User: What surface does this nanobody cover on its target, a helix-turn-helix transcriptional regulator from Bifidobacterium?

Target: MSEPAMDDLRRLVVDLDRDLAGLRDVVGVRRSVALADGDCDVSVTAIGANLLRLRDPVCTQAQLAQMMRRDGYKWSASTVWAIETGQRNLRLDEAVRVVQHLGYGVDALFELISPVKAGGES

Starting nanobody, numbered sequentially along the chain: EVQLQESGGGLVQAGGSLRLSCAASGRTSSIYIMGWFRQAPGKEREFVAEIRLSNGRTYYADSVKGRFTISRDNAKNTVYLQMNSLKPEDTAVYYCAAMVISPYVAAYWGQGTQVTVSS

Modelled complex:
Amino acid sequence: MSEPAMDDLRRLVVDLDRDLAGLRDVVGVRRSVALADGDCDVSVTAIGANLLRLRDPVCTQAQLAQMMRRDGYKWSASTVWAIETGQRNLRLDEAVRVVQHLGYGVDALFELISPVKAGGES
Amino acid sequence: EVQLQESGGGLVQAGGSLRLSCAASGRTSSIYIMGWFRQAPGKEREFVAEIRLSNGRTYYADSVKGRFTISRDNAKNTVYLQMNSLKPEDTAVYYCAAMVISPYVAAYWGQGTQVTVSS
């Protein structure tokens, strides 16, 4: 392998390490340390309940699905129903587009993994 | 627990009409949305229509818009699906669904009712 190709590989490793560090900052994950109980909830049901809470004041399930289709996702109102009822995972890339379409800042990604409160509908 | 019971399915010729009913019982105060889904043989279950119980707003899949109407009777916790101008592609098992919030969101389903549209 040539020295220029080795320089490209070194550059890729540095870029990946930077991206991973950025993700750790966003989600609050420490290397080799599990998240504390009650600080977040990454379950499919919790993410679904939090999506409903963030979406419902802004738009309908069908309207959100339409906005996601403009980004090239194969979403329907059924997709949103499935996510909100805990039948389908919300991928990280999907979550980013969702919070953008709902008009929230980056903090809304943290809201999706927040613990679900009793009586959580507002 | 919420229990849902569908009725009104059957055989009808293309262009005909049917009205489906879904009665909810149990802890119905936590129901946020009621709706209808359908599943044809060999296909995934698909959304048909829903109604939000707090304000009566309705939503429809594109494939049924203008032909199907969802409505409710608040006094009886019952929703209806009026299906007009039926086509053979509407043939499916129709499921009533309820979206319940307490504090997580869960879906409850009826047993299903067969709708068959002959050409």
């Amino acid at each position: 392998m040539s020295e220029p190709a080795m320089d490209d590989l070194r550059r890729l490793v540095v870029d990946l390490d930077r991206d991973l560090a950025g993700l750790r900052d966003v989600v609050g994950v420490r290397r080799s340390v599990a998240l504390a109980d009650g600080d977040c909830d990454v379950s499919v049901t919790a993410i679904g309940a939090n999506l409903l809470r963030l979406r419902d004041p802004v738009c309908t399930q069908a309207q959100l699905a339409q906005m996601m289709r403009r980004d090239g996702y194969k979403w329907s109102a059924s997709t949103v129903w499935a996510i909100e009822t805990g039948q389908r995972n919300l991928r990280l890339d999907e979550a980013v587009r969702v919070v953008q379409h709902l008009g929230y800042g980056v903090d809304a990604l943290f809201e999706l993994i927040s613990p679900v409160k009793a009586g959580g509908e507002s | 627990e919420v229990q849902l019971q569908e009725s009104g399915g059957g055989l009808v010729q293309a262009g005909g009409s049917l009205r489906l009913s879904c009665a909810a019982s149990g802890r119905t105060s936590s129901i946020y949305i009621m709706g209808w889904f359908r599943q044809a043989p060999g296909k995934e279950r698909e959304f048909v229509a829903e109604i939000r119980l707090s304000n009566g707003r309705t939503y429809y899949a594109d494939s049924v818009k203008g032909r199907f109407t969802i409505s409710r009777d608040n006094a009886k916790n019952t929703v209806y699906l009026q299906m007009n101008s039926l086509k053979p592609e509407d043939t499916a098992v129709y499921y009533c669904a309820a979206m319940v919030i307490s504090p997580y969101v869960a879906a409850y389903w009826g047993q299903g009712t067969q709708v068959t549209v002959s050409s």

Advisor: The modelled site is mostly helical, spanning target residues from Thr45 to Ala62 and from Ala77 to Thr85, with nearby loops and the tail around Val116. The structures are predictions, and every outcome is computed from them rather than measured.

User: The first trial is Y32F/I101L. How does it fare?

Advisor: Binder Tyr32 in CDR1 and Ile101 in CDR3 have no assignable contacts, because the starting design cannot be placed reliably. The variant ranks worse and is not reliably placed either, so contacts offer no explanation. The start remains the reference, the design on which the next swaps are made.

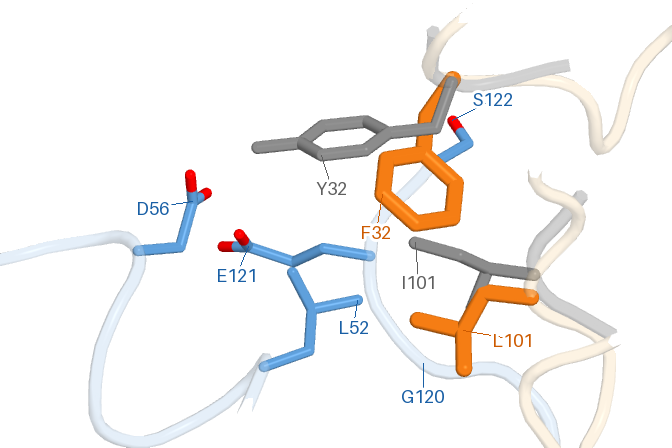
Y32F/I101L near target Leu52, Asp56 and Glu121, with old side chains gray, new ones orange and target residues blue. The close-ups each come from a single predicted structure, whose polar contacts are dashed; only those that persist from model to model count as bonds in the text.

User: What about A97V/I101L?

Advisor: Binder Ala97 and Ile101, both in CDR3, have no known partners. This pair is expected to hurt. Placement stays uncertain, leaving the cause open.

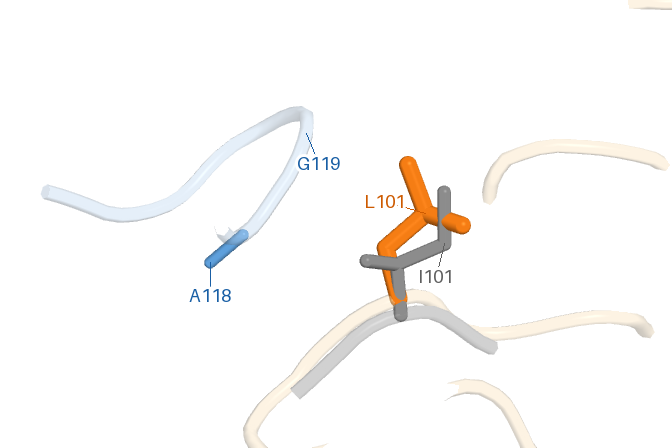
I101L near target Ala118 and Gly119, with the old binder laid onto the new pose.

User: And Y59E/V105S?

Advisor: Binder Tyr59 is in CDR2 and Val105 in CDR3, again without dependable contacts. The swaps are expected to enhance affinity, and this becomes the reference. Glu59 rests against target Thr60 and Ala62, while Ser105 hydrogen-bonds to the backbone of target Glu84. Valine's side chain cannot make that bond, which may help settle the pose, though either swap could be responsible.

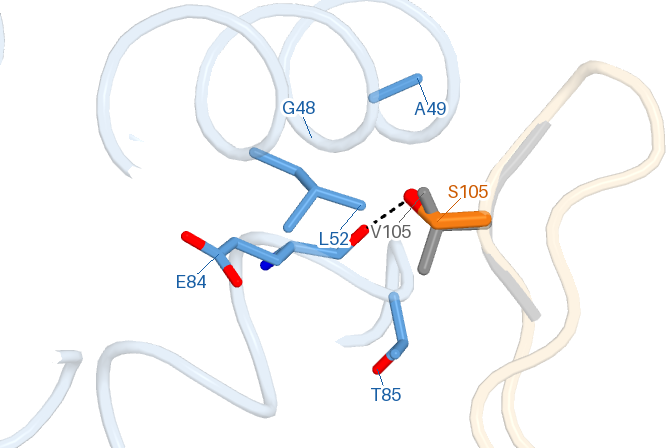
V105S among target Ala49, Leu52, Glu84 and Thr85.

User: What does R52K/M99K/I101V do?

Advisor: In CDR2, Arg52 forms a salt bridge with target Asp56 but lies near the like-charged target Arg55. In CDR3, Met99 touches target Leu52, Trp81 and Thr85, and Ile101 touches that same leucine. The trial ranks better, so all three swaps carry forward.

Lys52 keeps the salt bridge and Val101 the leucine contact. Lys99 lies against target Trp81 and Thr85, pairs with Glu84 and hydrogen-bonds to Gln61. Binder Glu50 and Glu59 also gain bonds to target Gln61. These polar links plausibly outweigh Lys99's closeness to target Arg55 and lost contacts with the target's tail.

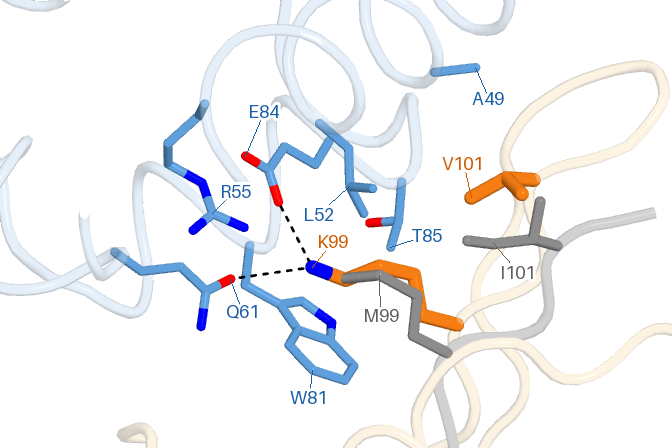
M99K/I101V with target Leu52, Arg55, Gln61, Trp81 and Glu84.

User: How about I33T/A107G?

Advisor: Ile33 in CDR1 leans on target Trp81, and Ala107 in CDR3 on target Thr85. The result is expected to be a far stronger binder and becomes the reference. Thr33 has no steady partner, and Gly107 only grazes the target. Elsewhere, binder Tyr32 gains contact with target Asp56, and binder Pro103 with target Val116 and Lys117, although Ser105 loses a bond to target Gly86's backbone. Trimming bulk may let the surrounding loops seat better.

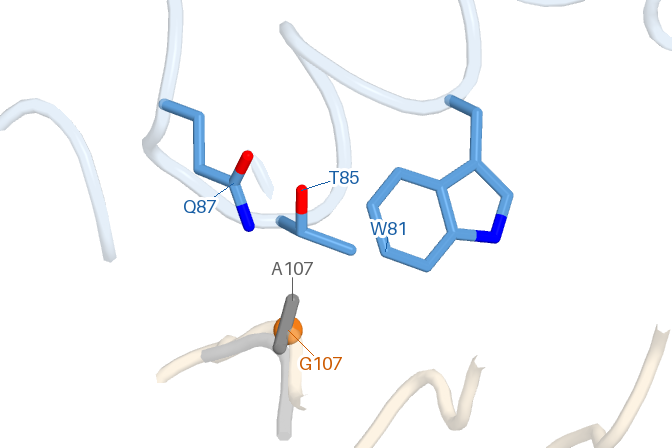
A107G beside target Trp81, Thr85 and Gln87.

User: What happens with Y32Q/A98V?

Advisor: Binder Tyr32 lies against target Leu52 and Asp56, hydrogen-bonding to the latter, while Ala98 in CDR3 brushes target Trp81. The swaps are expected to reduce affinity and are dropped. Gln32 scarcely reaches the leucine and Val98 adds no contact, so losing the tyrosine's ring and hydroxyl is the likely cost.

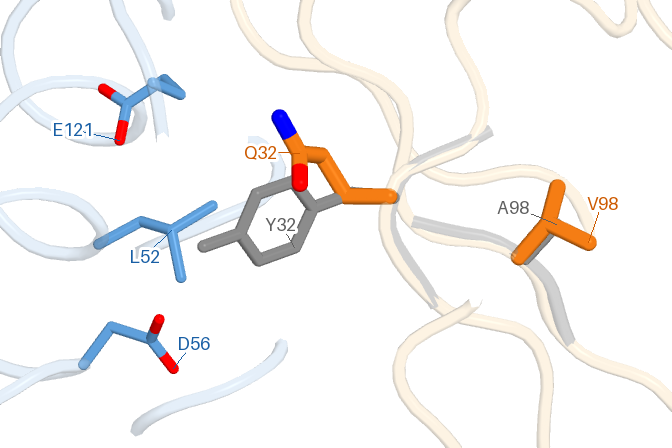
Y32Q/A98V with target Leu52, Asp56 and Glu121.

User: And E50H/G107N?

Advisor: Glu50 in CDR2 hydrogen-bonds to target Gln61 and Trp81; binder Gly107 skims target Trp81, Thr85 and Gln87. This ranks far worse than the reference, with no trustworthy pose. Histidine may fail to replace the carboxylate's bonds, or asparagine may need too much room.

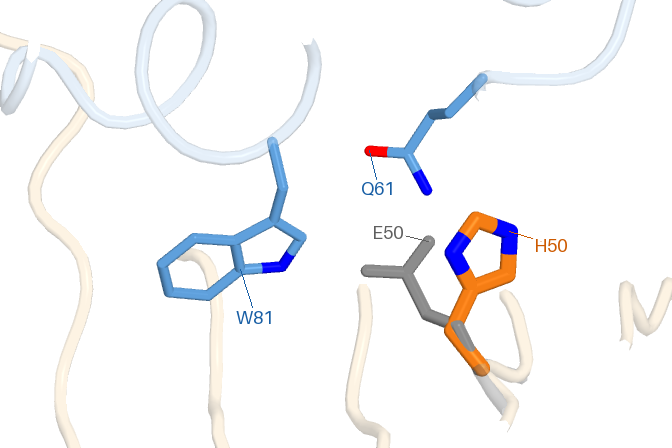
E50H near target Gln61 and Trp81, with the variant laid onto the earlier pose.

User: What of Y32K/K99T?

Advisor: Binder Tyr32 meets target Leu52 and Asp56, while Lys99 bonds to target Gln61 and Glu84 and lies along Leu52, Trp81 and Thr85. A much weaker binder is expected. Lys32 forms a salt bridge with target Asp56 and Thr99 bonds to target Trp81, but the bridge to Glu84 disappears, as do binder Glu50's hydrogen bonds. Short, neutral threonine probably cannot sustain that network.

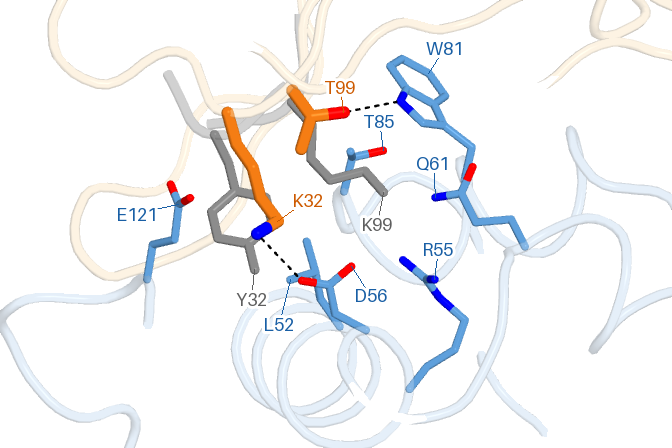
Y32K/K99T among target Leu52, Asp56, Gln61 and Trp81.

User: How does E59Y/P103E compare?

Advisor: Binder Glu59 touches target Thr60 and bonds to Gln61's side chain and the backbone of Gln61 and Ala62. Pro103 in CDR3 rests on target Val116 and Lys117. The pair is expected to hurt badly. Tyr59 retains only the threonine contact, Glu103 hardly reaches the valine, and binder Arg57 and Tyr104 lose their links to target Asp56 and Asp41, respectively. The grip seems to loosen at both edges.

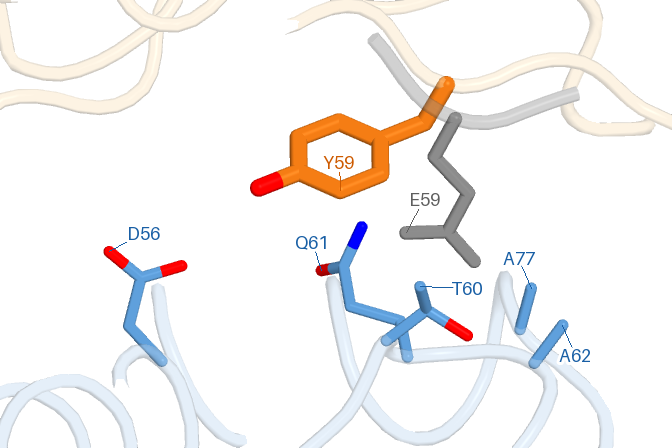
E59Y beside target Thr60, Gln61 and Ala62.

User: And E50S/P103L?

Advisor: Binder Glu50 bonds to target Gln61 and Trp81, and Pro103 meets the target's tail. The variant ranks far worse and cannot be placed with confidence. Serine may be too short for those bonds, while leucine gives up proline's restraint on the loop.

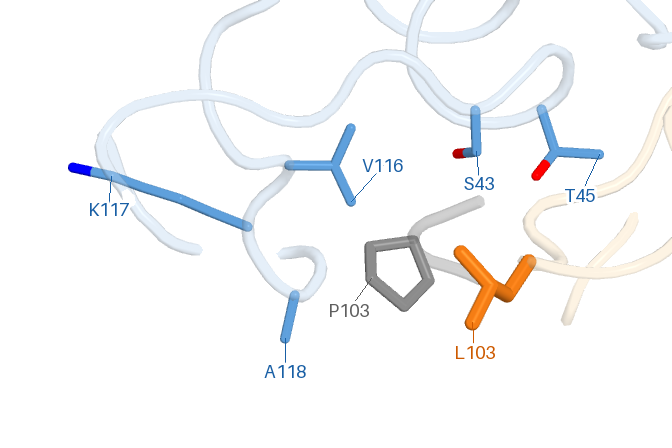
P103L near target Thr45, Val116 and Lys117, with the variant overlaid on the earlier pose.

User: What comes of Y32F/S105H/Y108M?

Advisor: Binder Tyr32 bonds to target Asp56. Ser105 bonds to the backbone of target Thr45 and Glu84 and nestles against Ala49 and Thr85, while Tyr108 in CDR3 grazes target Trp81. These swaps are expected to reduce affinity sharply. Phe32 keeps its packing without the hydrogen bond, and neither His105 nor Met108 holds a steady contact. Despite new contacts from binder Phe47 and Pro103, Tyr104 loses target Asp41. Histidine may be too large for serine's niche.

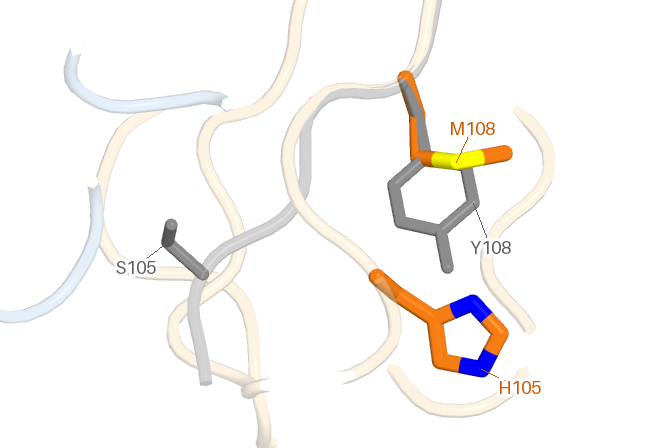
S105H/Y108M, with the old binder laid onto the new pose and no target residue close enough to draw.

User: What about E59K/A97Y/S105T?

Advisor: Binder Glu59 and Ser105 both bond to the target's backbone, and Ala97 sits against target Trp81. The trial ranks far worse, and its pose is uncertain. Charge reversal, a bulky ring or threonine's extra methyl could each interfere, but their effects cannot be separated.

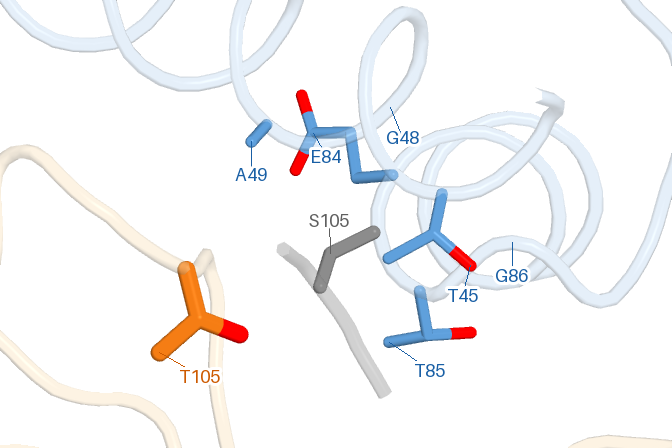
S105T among target Thr45, Ala49, Glu84 and Thr85.

User: And E50S/A98W?

Advisor: Binder Glu50 links target Gln61 and Trp81, whereas Ala98 only brushes that tryptophan. This is expected to be a far weaker binder. No reliable pose emerges, as in the other trials replacing Glu50, which suggests the carboxylate matters, though the added bulk may contribute.

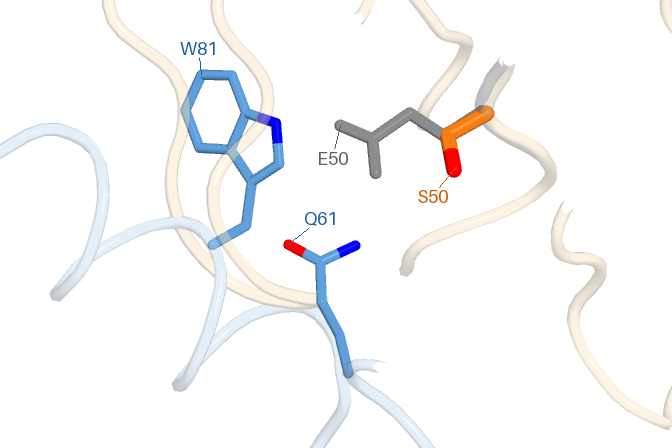
E50S near target Gln61 and Trp81, with the variant placed on the earlier pose.

User: How does R57K/A97N/G107L fare?

Advisor: Arg57 in CDR2 forms a salt bridge with target Asp56; binder Ala97 touches target Trp81, and Gly107 skims it. The combination is expected to hurt greatly and leaves the placement unresolved. Since lysine preserves the charge, crowding near the tryptophan is a reasonable guess.

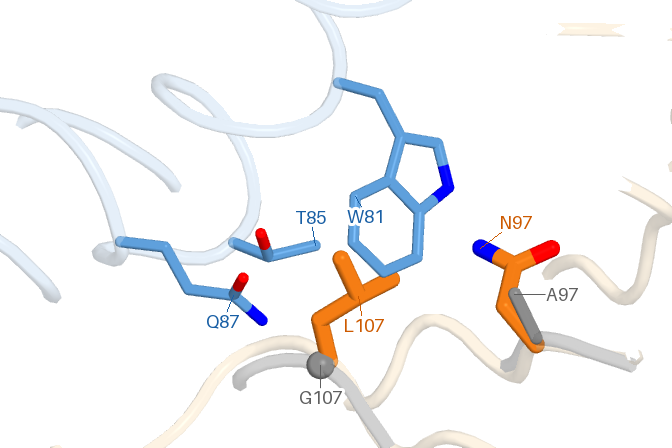
A97N/G107L near target Trp81, Thr85 and Gln87, with the variant laid onto the earlier pose.

User: What does E59W/A97L do?

Advisor: Binder Glu59 holds the target's Thr60 to Ala62 stretch, and Ala97 meets target Trp81. The design ranks far worse, without a dependable pose. Both replacements are larger and hydrophobic, so poor fit and lost hydrogen bonds are plausible causes.

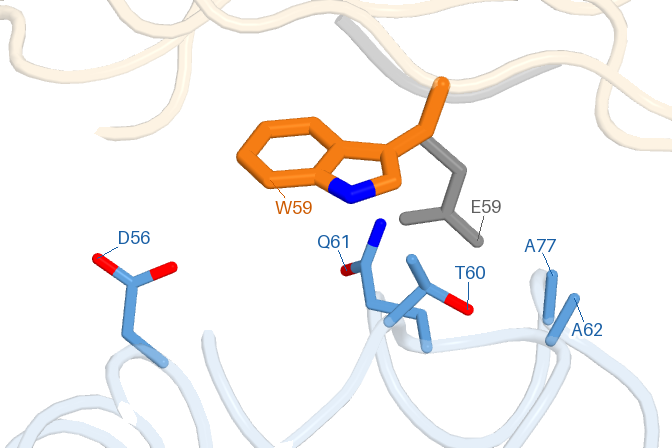
E59W near target Thr60, Gln61 and Ala62, with the variant overlaid on the earlier pose.

User: And E59I/Y104K?

Advisor: Binder Glu59 bonds to target Gln61 and Ala62. Tyr104 in CDR3 hydrogen-bonds to target Asp41 and covers Thr45, Ala46 and Val116. The swaps are expected to reduce affinity greatly, and new contacts cannot be assigned. Isoleucine's side chain cannot hydrogen-bond, and lysine probably substitutes poorly for a broad ring, even beside an aspartate.

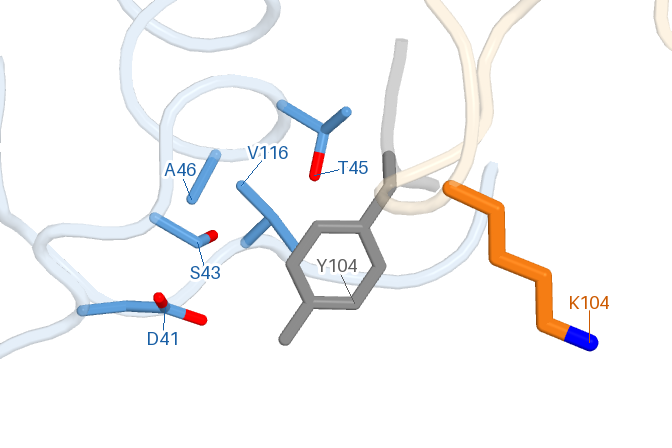
Y104K near target Asp41, Thr45, Ala46 and Val116, with the variant placed on the earlier pose.

User: What happens with R57N/E59Y/S105V?

Advisor: Binder Arg57 pairs with target Asp56, while Glu59 and Ser105 bond to the target's backbone. This ranks far worse than the reference. Asn57 has no steady partner, Tyr59 touches only target Thr60, and Val105 lies against target Ala49, Leu52, Glu84 and Thr85. Packing apparently does not repay the lost polar bonds.

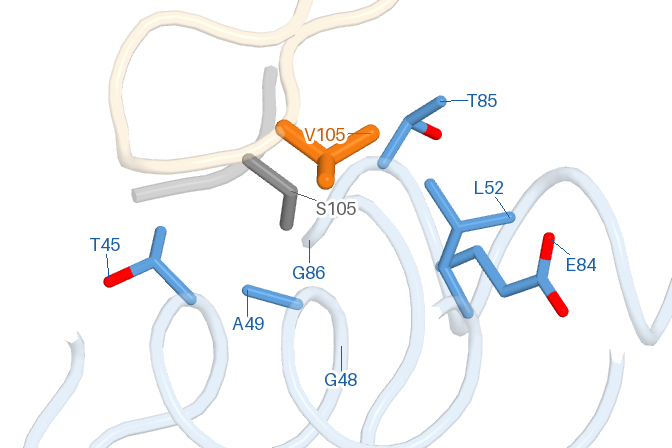
S105V among target Ala49, Leu52, Glu84 and Thr85.

User: How about Y32V/R57D/S105F?

Advisor: Binder Tyr32 and Arg57 both engage target Asp56, and Ser105 links the backbone of target Thr45 and Glu84. A far weaker binder is expected. Val32 merely grazes target Leu52, and Asp57 and Phe105 lack steady contacts. Binder Val101, Pro103 and Ala106 find new contacts, but Tyr104 loses target Asp41. Target Asp56 may repel the new aspartate, and phenylalanine may displace CDR3.

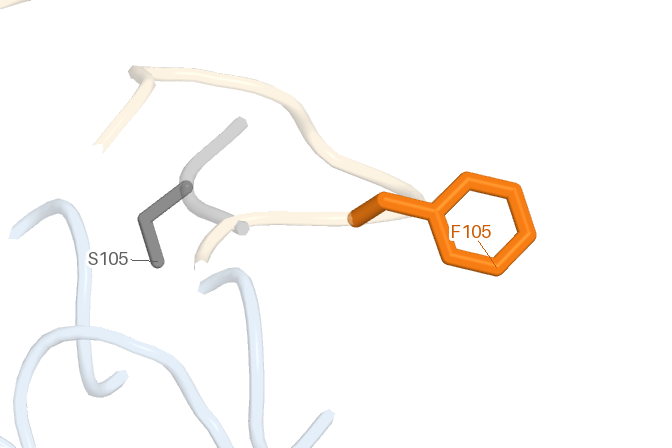
S105F, with the old binder laid onto the new pose and no target residue near enough to show.

User: Which design is best overall?

Advisor: The reference carrying I33T/R52K/Y59E/M99K/I101V/V105S/A107G ranks far better than the start and has a confidently predicted interface.

Its sequence: EVQLQESGGGLVQAGGSLRLSCAASGRTSSIYTMGWFRQAPGKEREFVAEIKLSNGRTEYADSVKGRFTISRDNAKNTVYLQMNSLKPEDTAVYYCAAKVVSPYSAGYWGQGTQVTVSS

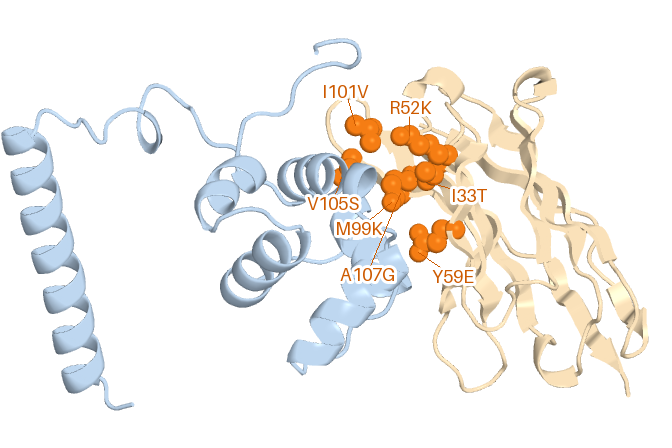
The final complex, with the target pale blue, the binder pale orange and side chains that differ from the start as orange spheres.

User: So what does this target want from a binder?

Advisor: The predictions favor a polar network beside a covered tryptophan, although swaps always come in groups here, so individual roles are inferred. Binder Glu50, Glu59 and Lys99 converge on target Gln61, with the long lysine also reaching target Glu84. Positive side chains at binder positions 52 and 57, plus Tyr32, suit target Asp56. Framework Phe37 and Trp109 join binder Ala97 against target Trp81.

In CDR3, they favor a small hydroxyl at 105 for bonding to the target's backbone, tyrosine at 104 for target Asp41, and proline at 103 against the tail. They favor keeping binder positions 33, 97 and 107 small, and disfavor enlarging Ser105, shortening Lys99 or giving up the glutamates at 50 and 59.